Changes to an antibody Fv against an MmcQ/YjbR family protein

The starting design is an antibody Fv directed at an MmcQ/YjbR family DNA-binding protein from Bacillota. All structures and outcomes here are computed, not measured. Numbering is sequential along each chain and follows no antibody scheme.

Target: MEKSMIAQRIATFKAFGETFKGAKVYFRDDWEVFYFDLQGKMFGMMSDQAGEDAIITLKNLPEKNEELREMYKDIVIPGYYANKTHWNSIKLSSPEVSDEEIKQMITISYQLVYQKLTKKQKAEVDGE

Starting design: VH: QVQLQESGPGLVKPSQTLSLTCSFSGFSEPASTATLGWIRQPSGKGLEWLAYIDTEDFGGYNPSLKSRLTISKDTSKNQVSLKITSVTAADTAVYFCARLFRHSFDYWGQGTLVTVSS VL: DIQMTQSTSSLSASVGDRVTITCRASQRISNKLAWYQQKPGKAVKLLIYYANKLQSGVPSRFSGSGSGTDYTLTISSLQQEDFATYFCQQSYQPPFTFGQGTKLEIK

Predicted starting complex, target first:
């Protein structure tokens, strides 16, 4: 995949992550990533620079993570810097995982993190 | 001014749980996105990374001690804690808290000595 | 795990000398390498991050170089206060591992 197409994916998924209630997507200089934040909890982490090693790291159910890694060998891998049972990293340089499938994964990641919020935190998110 | 201060028990008996606390302040980033880690150094020996934490799911453990380690962060108190279960004399060390920033530990506490002895 | 090897455990030099300390990674670490200084009774100090970037407040006589698996810390003109132990460390992937350390002693 060309570098310009990877850069477009990064921009698309950053903007998509910002559409969720209570979600903030911002650059973290300390890790050089776009950080997907819900109430102080991570629901995603994405490379800021387009390249062959650019990834997005997202939460899913353990069984689904294993299924995705088998389906997309060497493209979907256990999550970097996160719990490897619940988190996968997806290589953005590969067209094999479509933009729509990645958006579904972002949505699932948001939902799983939302479900773990306290009652007070959920109320704050829902009021936005 | 960045400050990190470790607090520990000094002396722990074998088989007990070692609990450490690090108080941190003066970071430009909020406590919720501050990344903290623990490193230890046995007397006269090298440095061993133990764990780091940003959020509950954003962190990691040294696999050589993974089953014995628990790291946690309390953002309301600006504190990071480390527990090591089932300690032995091999866990005797100076324990450091440090901030992880730009893939390096840029600020370290002074360290706290923990001795495991009967 | 990525092993970090500092082949020299101890090094003697005189004030004013140019000193080099080497560090080898067991695999490529994409410049995710830091150098630290430890003095007895003092907090550990970051000198170099990303293999060759000088940490704020660190004297310019310190520099880092290297790529791939081979990295070097250089002190261009050794000062009395540079007597310390120096560690390299990779942060490319957990576990974040340190070299064994190189103790710099003044002749």
């Amino acid at each position: 995949m060309e570098k310009s197409m990877i850069a477009q994916r990064i921009a698309t998924f950053k903007a998509f992550g910002e559409t969720f209630k209570g979600a903030k997507v911002y650059f973290r200089d300390d890790w050089e990533v776009f950080y997907f934040d819900l109430q102080g909890k991570m629901f995603g982490m994405m490379s800021d620079q387009a390249g062959e090693d650019a990834i997005i790291t997202l939460k899913n159910l353990p069984e689904k993570n294993e299924e995705l890694r088998e389906m997309y060998k060497d493209i979907v891998i256990p999550g970097y810097y996160a719990n490897k049972t619940h988190w996968n990293s997806i290589k953005l340089s590969s067209p094999e995982v479509s933009d729509e499938e990645i958006k579904q994964m972002i949505t699932i990641s948001y939902q799983l993190v939302y479900q773990k919020l306290t009652k007070k935190q959920k109320a704050e998110v829902d009021g936005e | 001014q960045v400050q990190l201060q470790e607090s520990g028990p000094g002396l722990v008996k074998p088989s007990q749980t070692l609990s450490l606390t690090c108080s941190f302040s003066g970071f430009s980033e909020p406590a919720s996105t501050a990344t903290l880690g623990w490193i230890r150094q046995p007397s006269g020996k090298g440095l061993e990374w133990l764990a780091y934490i940003d959020t509950e799911d954003f962190g990691g453990y040294n696999p050589s001690l993974k089953s014995r380690l628990t790291i946690s962060k309390d953002t309301s108190k600006n504190q990071v804690s480390l527990k090591i279960t089932s300690v032995t004399a091999a866990d005797t060390a100076v324990y450091f808290c440090a901030r992880l920033f730009r893939h390096s530990f840029d600020y370290w506490g002074q360290g706290t000595l923990v001795t495991v002895s009967s | 795990d990525i092993q970090m090897t500092q082949s020299t455990s101890s090094l003697s030099a005189s004030v004013g000398d140019r000193v080099t300390i080497t560090c080898r990674a067991s695999q490529r670490i994409s410049n995710k390498l830091a150098w630290y200084q430890q003095k007895p009774g003092k907090a550990v100090k970051l000198l170099i991050y990303y293999a060759n970037k000088l940490q704020s407040g660190v004297p310019s006589r310190f520099s880092g170089s290297g790529s791939g698996t081979d990295y070097t810390l250089t002190i261009s003109s050794l000062q009395q206060e540079d007597f310390a132990t120096y560690f390299c460390q990779q942060s490319y992937q957990p576990p974040f591992t340190f070299g064994q350390g190189t103790k710099l002693e003044i002749k």

The Fv sits around two target loops, which carry Trp31 and Tyr81. Heavy-chain Thr35, Tyr52, Phe58, Leu100 and His103 surround Trp31, while light-chain Tyr92, Pro94 and Phe96 meet Tyr81. In CDR-H2, heavy-chain Asp54, Glu56 and Asp57 form salt bridges with target Arg28, Lys41 and Lys59, respectively.

The first variant is heavy-chain p.Asp57Phe. Besides pairing with target Lys59, the aspartate rests against Trp87. The change is predicted to weaken binding greatly, and the starting design stays. The variant cannot be placed reliably on the target, but losing the charge that complements Lys59 is a likely cause.

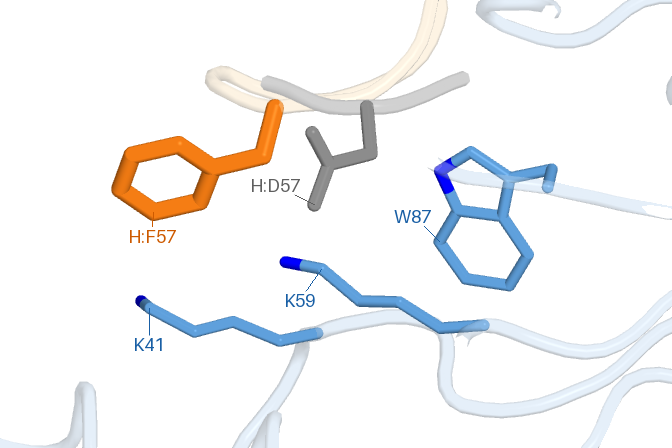
Heavy-chain p.Asp57Phe near target Lys41, Lys59 and Trp87, with the old side chain gray, the new one orange and target residues blue. These views use one predicted model apiece and draw its polar contacts as dashes; the text goes by what most predictions agree on, which may be fewer bonds.

Heavy-chain p.Arg102Asn replaces a CDR-H3 arginine that forms a salt bridge with target Asp29 and a backbone hydrogen bond with Asp30. After this change, the predicted affinity is higher, and Asn102 is carried forward. The backbone bond survives, heavy-chain Phe101 now reaches Asp29, and light-chain Ser30 gains a hydrogen bond to target Asp53. The lost salt bridge appears dispensable, and the benefit may come from these adjustments elsewhere.

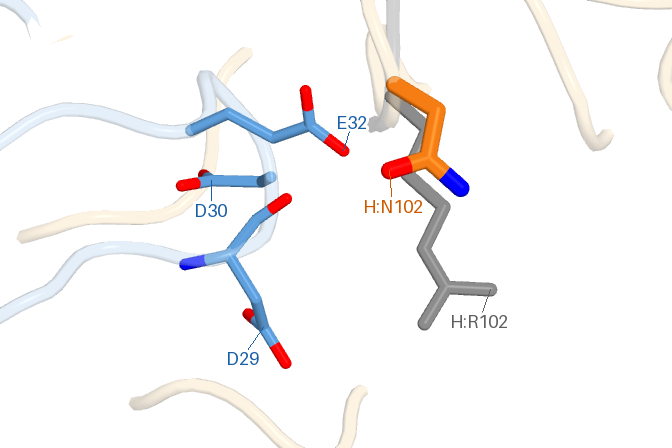
Heavy-chain p.Arg102Asn near target Asp29, Asp30 and Glu32.

Light-chain p.Phe96Ile alters a CDR-L3 residue lying against target Trp31 and Tyr81. With it in place, the binder is predicted to fall far short of the best design so far, so Phe96 stays. No dependable arrangement of the complex emerges. A smaller, branched side chain probably cannot replace a flat ring against these aromatic residues.

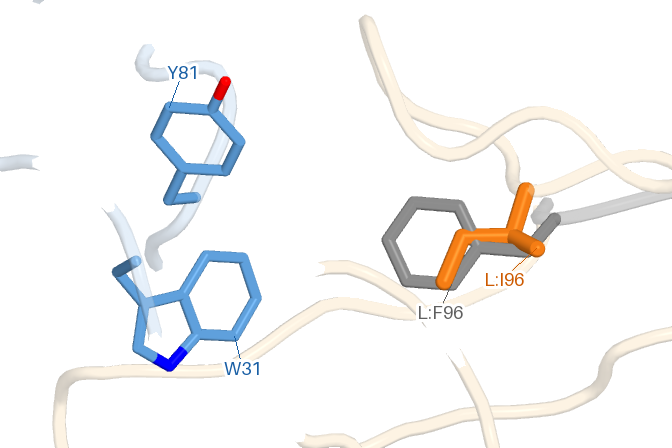
Light-chain p.Phe96Ile near target Trp31 and Tyr81.

Heavy-chain p.Phe58Val changes the CDR-H2 residue that touches target Trp31, Tyr35, Met42, Met45 and Tyr81. In the prediction, this variant looks like a much worse binder than the best design so far and is dropped. Its contacts are uncertain, but valine is presumably too short to fill this broad hydrophobic patch.

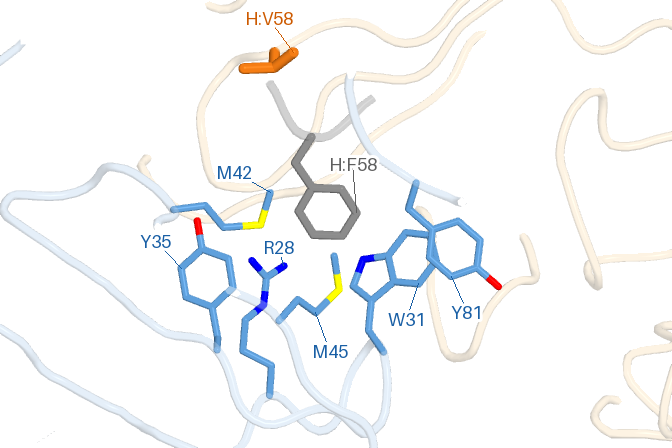
Heavy-chain p.Phe58Val laid onto the earlier design's pose, near target Trp31, Tyr35, Met42, Met45 and Tyr81.

Light-chain p.Pro95Leu replaces a CDR-L3 proline with no consistent target contact. The modelled complex binds about as tightly as the best design so far, and the change is not kept. Leucine makes no lasting contact either, which may explain the tolerance, although light-chain Phe96 loses touch with target Tyr81.

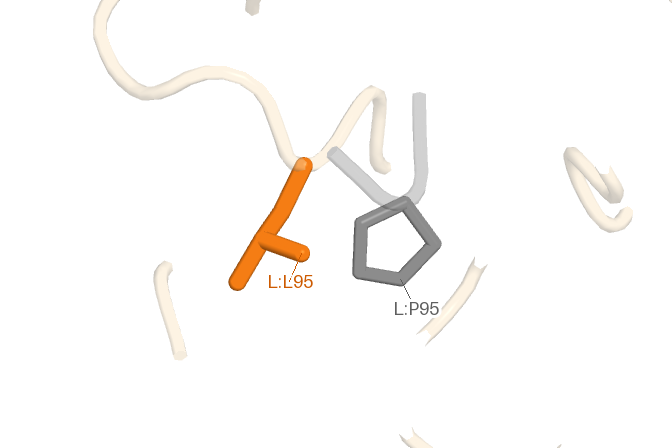
Light-chain p.Pro95Leu, with no target residue close enough to draw.

Heavy-chain p.Phe101Ser removes a CDR-H3 ring that lies along target Asp29 and Asp30. The computation predicts weaker binding, so Phe101 stays. The variant's position on the target is unresolved. Even an acidic loop offers surface for a ring to cover, and serine likely covers too little.

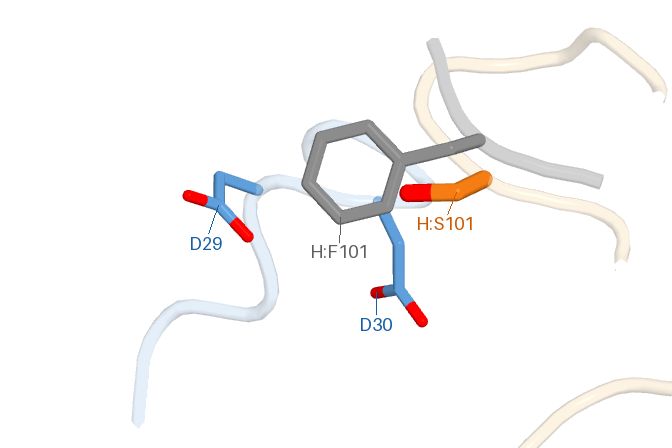
Heavy-chain p.Phe101Ser near target Asp29 and Asp30.

The next variant combines heavy-chain p.Thr33Arg + heavy-chain p.Asn102Lys + light-chain p.Pro94Phe. Thr33, in CDR-H1, touches target Arg28 and hydrogen-bonds to it through its own backbone. Asn102 holds the backbone bond to target Asp30, and Pro94, in CDR-L3, meets target Tyr81. After these changes, the predicted affinity is higher, and all three are carried forward.

Arg33 and Lys102 keep those backbone bonds and lie against target Tyr26 and Asp29, respectively. Phe94 contacts target Trp31, Tyr80 and Tyr81, and its backbone bonds to Tyr80. The heavy chain loses hydrogen bonds from Thr35 to target Arg28 and from Asp57 to target Asn83, along with the Phe101 contact to Asp29. Broader aromatic packing may outweigh these losses, but no single change can be credited.

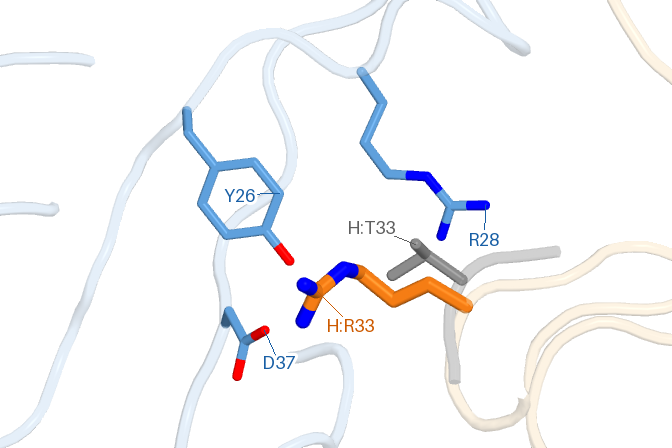
Heavy-chain p.Thr33Arg near target Tyr26, Arg28 and Asp37.

Heavy-chain p.Asp54Ile replaces a CDR-H2 aspartate that pairs with target Arg28 but also sits near the like charge of Asp30. With isoleucine in place, the binder is predicted to underperform the best design so far, and Asp54 stays. Ile54 touches target Trp31, while heavy-chain Phe58 reaches target Trp87 and heavy-chain Gly59 gains a backbone bond with target Asn83. The salt bridge seems worth more than these contacts and the relief from repulsion.

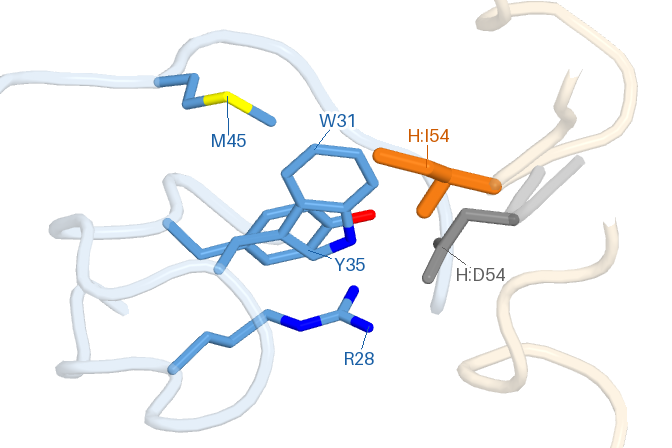
Heavy-chain p.Asp54Ile near target Arg28, Trp31, Tyr35 and Met45.

Heavy-chain p.Asp54Ile + heavy-chain p.Phe58Val + light-chain p.Gln93Arg revisits the partners of target Arg28 and the hydrophobic patch, and alters a CDR-L3 glutamine that only grazes target Tyr80. The modelled variant looks like a far worse binder than the best design so far and is set aside. It has no reliable placement. Both heavy-chain changes are unfavorable alone and could account for the result, leaving the effect of Arg93 unknown.

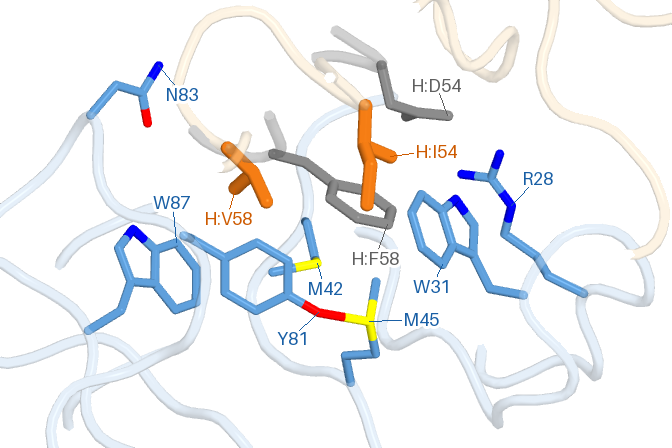
Heavy-chain p.Phe58Val + p.Asp54Ile near target Arg28, Trp31, Met42, Met45 and Tyr81.

Heavy-chain p.Leu100Ile moves a branch point in a CDR-H3 side chain touching target Trp31. The complex is predicted to bind far less tightly than the best design so far, so leucine stays. Isoleucine still touches Trp31, and the contacts do not explain the loss.

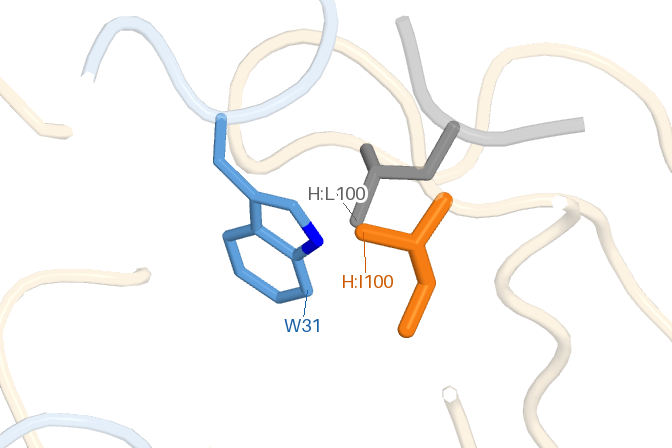
Heavy-chain p.Leu100Ile beside target Trp31.

Light-chain p.Phe94Trp enlarges the CDR-L3 ring that meets target Trp31, Tyr80 and Tyr81. The change is predicted to strengthen binding and is carried forward. Trp94 keeps Tyr81 but exchanges the other contacts for Ala82 and Lys84. Target Tyr81 also gains contact with heavy-chain His103 and light-chain Phe96 and a hydrogen bond to the backbone of light-chain Ser91, while losing heavy-chain Phe58. The larger ring plausibly seats this target loop better against the Fv.

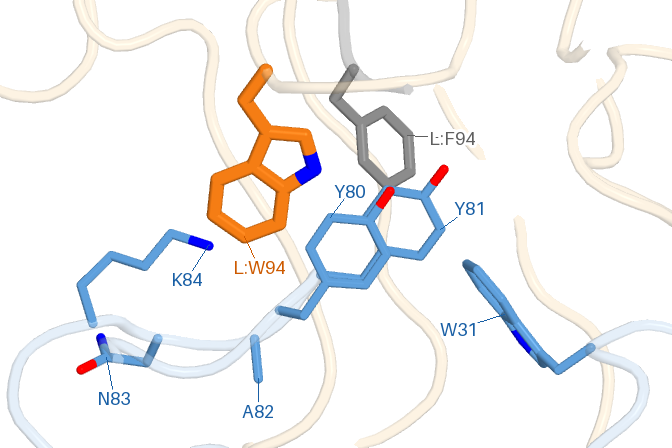
Light-chain p.Phe94Trp near target Trp31, Tyr80, Tyr81, Ala82 and Lys84.

Next comes heavy-chain p.Arg33Tyr + light-chain p.Ser91Asp + light-chain p.Phe96Tyr. Arg33 contacts target Tyr26 and Arg28, while Ser91 and Phe96 in CDR-L3 both engage target Tyr81. After these changes, the computed affinity is much lower, and none is kept. The binding geometry is uncertain. New polar groups may be poorly accommodated around Tyr81, though the effects cannot be separated.

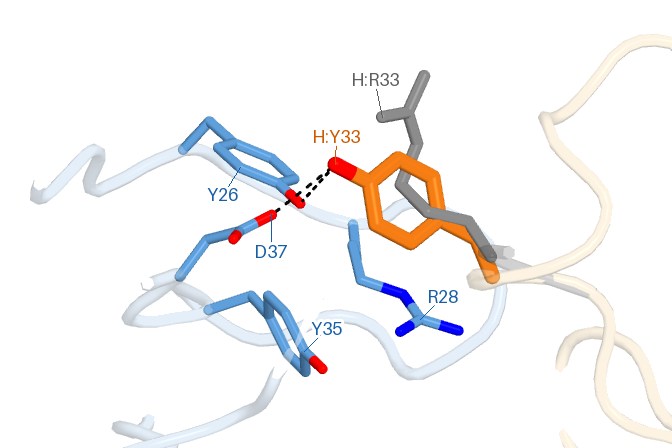
Heavy-chain p.Arg33Tyr near target Tyr26, Arg28, Tyr35 and Asp37.

Another variant joins heavy-chain p.Lys102Ser + light-chain p.Tyr50His + light-chain p.Ser91His. The backbones of Lys102 and Ser91 bond to target Asp30 and Tyr81, respectively, and Tyr50 in CDR-L2 touches and hydrogen-bonds to target Glu32. With these changes in place, the binder is expected to trail the best design so far by a wide margin, and all are dropped. No trustworthy pose is found. Histidine might fall short of Glu32 or crowd Tyr81, but neither effect is isolated.

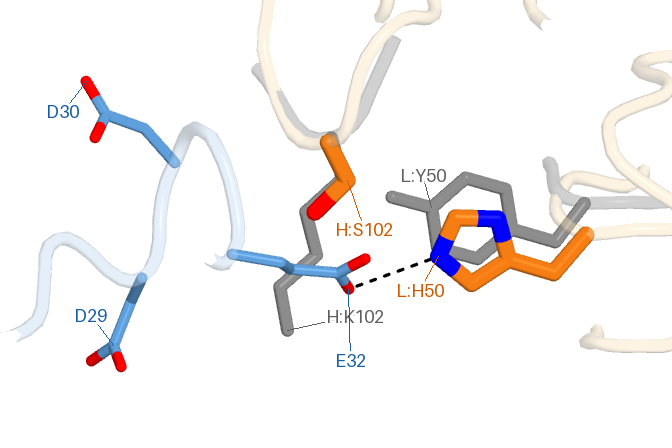
Heavy-chain p.Lys102Ser + light-chain p.Tyr50His near target Asp29, Asp30 and Glu32.

Heavy-chain p.Leu100Ile returns, now alongside light-chain Trp94, with the leucine still against target Trp31. By prediction, the variant again looks like a much worse binder than the best design so far and is not kept. Ile100 retains the Trp31 contact, heavy-chain Lys102 gains a hydrogen bond to the backbone of target Asp29, and light-chain Tyr92 loses its bond to target Tyr80. The repeated loss suggests that branching next to the backbone fits poorly here.

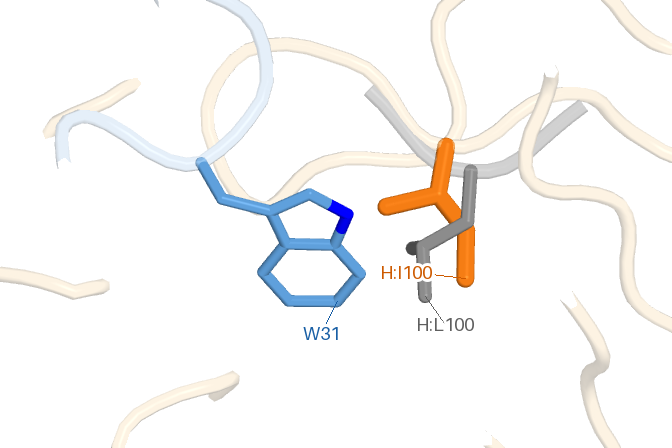
Heavy-chain p.Leu100Ile beside target Trp31.

Light-chain p.Trp94Lys puts a flexible, charged side chain in place of the ring touching target Tyr81, Ala82 and Lys84. The modelled complex binds less tightly than the best design so far, so Trp94 stays. Lysine trades that packing for a hydrogen bond to the backbone of target Tyr80. Tyr81 regains heavy-chain Phe58 and Gly59 but loses heavy-chain Tyr52 and His103 and light-chain Ser91. This target loop appears to prefer a broad aromatic surface.

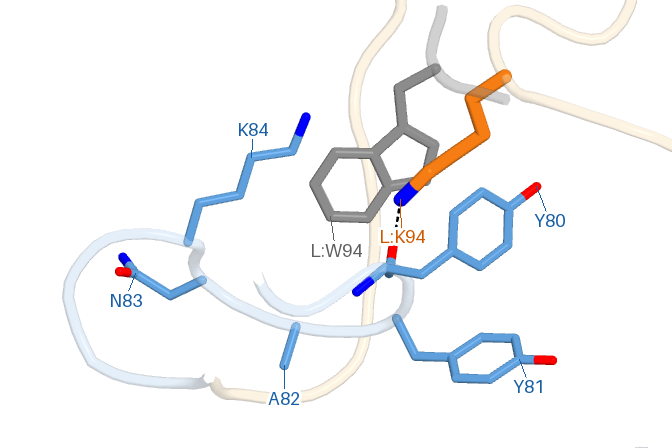
Light-chain p.Trp94Lys near target Tyr80, Tyr81, Ala82 and Lys84.

Heavy-chain p.Phe58Trp enlarges the CDR-H2 ring set against target Trp31, Tyr35, Met42 and Met45. The change is predicted to weaken binding sharply, and Phe58 stays. Tryptophan keeps those partners, adds target Ala82 and bonds to the backbone of Tyr81, so the contacts alone do not explain the result. Since valine also fares badly, the site may be sized for phenylalanine.

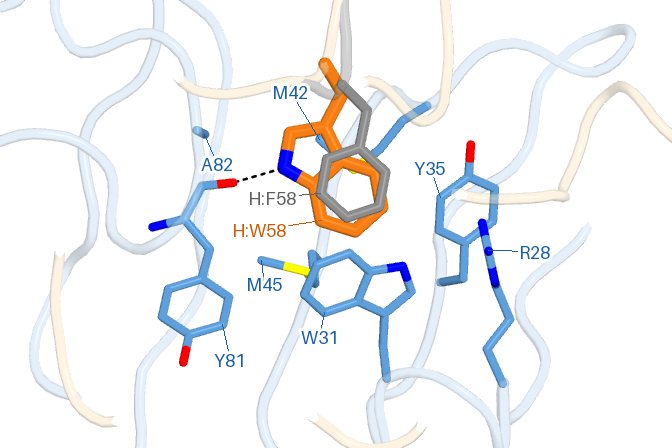
Heavy-chain p.Phe58Trp near target Trp31, Tyr35, Met42, Met45, Tyr81 and Ala82.

The best design overall differs from the start by heavy-chain p.Thr33Arg + heavy-chain p.Arg102Lys + light-chain p.Pro94Trp. It is predicted to bind far better than the starting design, with moderate confidence in the modelled interface.

Final design: VH: QVQLQESGPGLVKPSQTLSLTCSFSGFSEPASRATLGWIRQPSGKGLEWLAYIDTEDFGGYNPSLKSRLTISKDTSKNQVSLKITSVTAADTAVYFCARLFKHSFDYWGQGTLVTVSS VL: DIQMTQSTSSLSASVGDRVTITCRASQRISNKLAWYQQKPGKAVKLLIYYANKLQSGVPSRFSGSGSGTDYTLTISSLQQEDFATYFCQQSYQWPFTFGQGTKLEIK

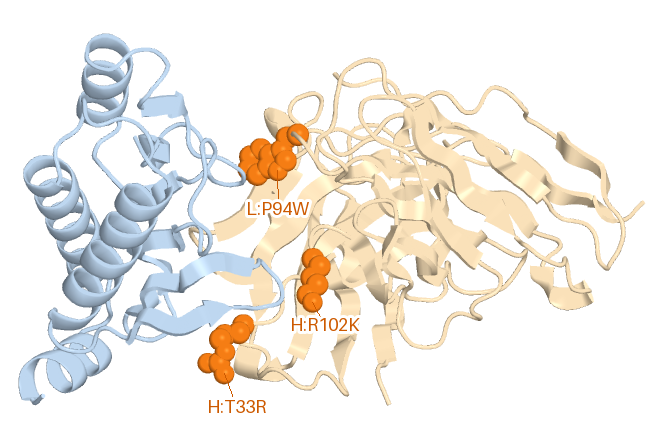
The whole final complex, with the target pale blue, the binder pale orange and side chains that differ from the start as orange spheres.

The predictions favor closely fitted hydrophobic side chains around target Trp31 and Tyr81. On the heavy chain, that means leucine at 100 against Trp31 and phenylalanine at 58 across Trp31, Tyr35, Met42 and Met45, with another phenylalanine at 101 beside Asp30. On the light chain, it means phenylalanine at 96 and a large aromatic at 94, where tryptophan does best among the residues tried.

Around this core, the predictions favor heavy-chain Asp54 and Asp57 opposite target Arg28 and Lys59. Heavy-chain Glu56 and light-chain Tyr50 also keep polar contacts, though neither is tested alone. Heavy-chain positions 33 and 102 hydrogen-bond through their backbones and accept more than one side chain. The changes to avoid are replacing those aspartates with hydrophobic residues, removing interface rings, and altering size or branching at heavy-chain 58 and 100, even when the modelled contacts persist or multiply.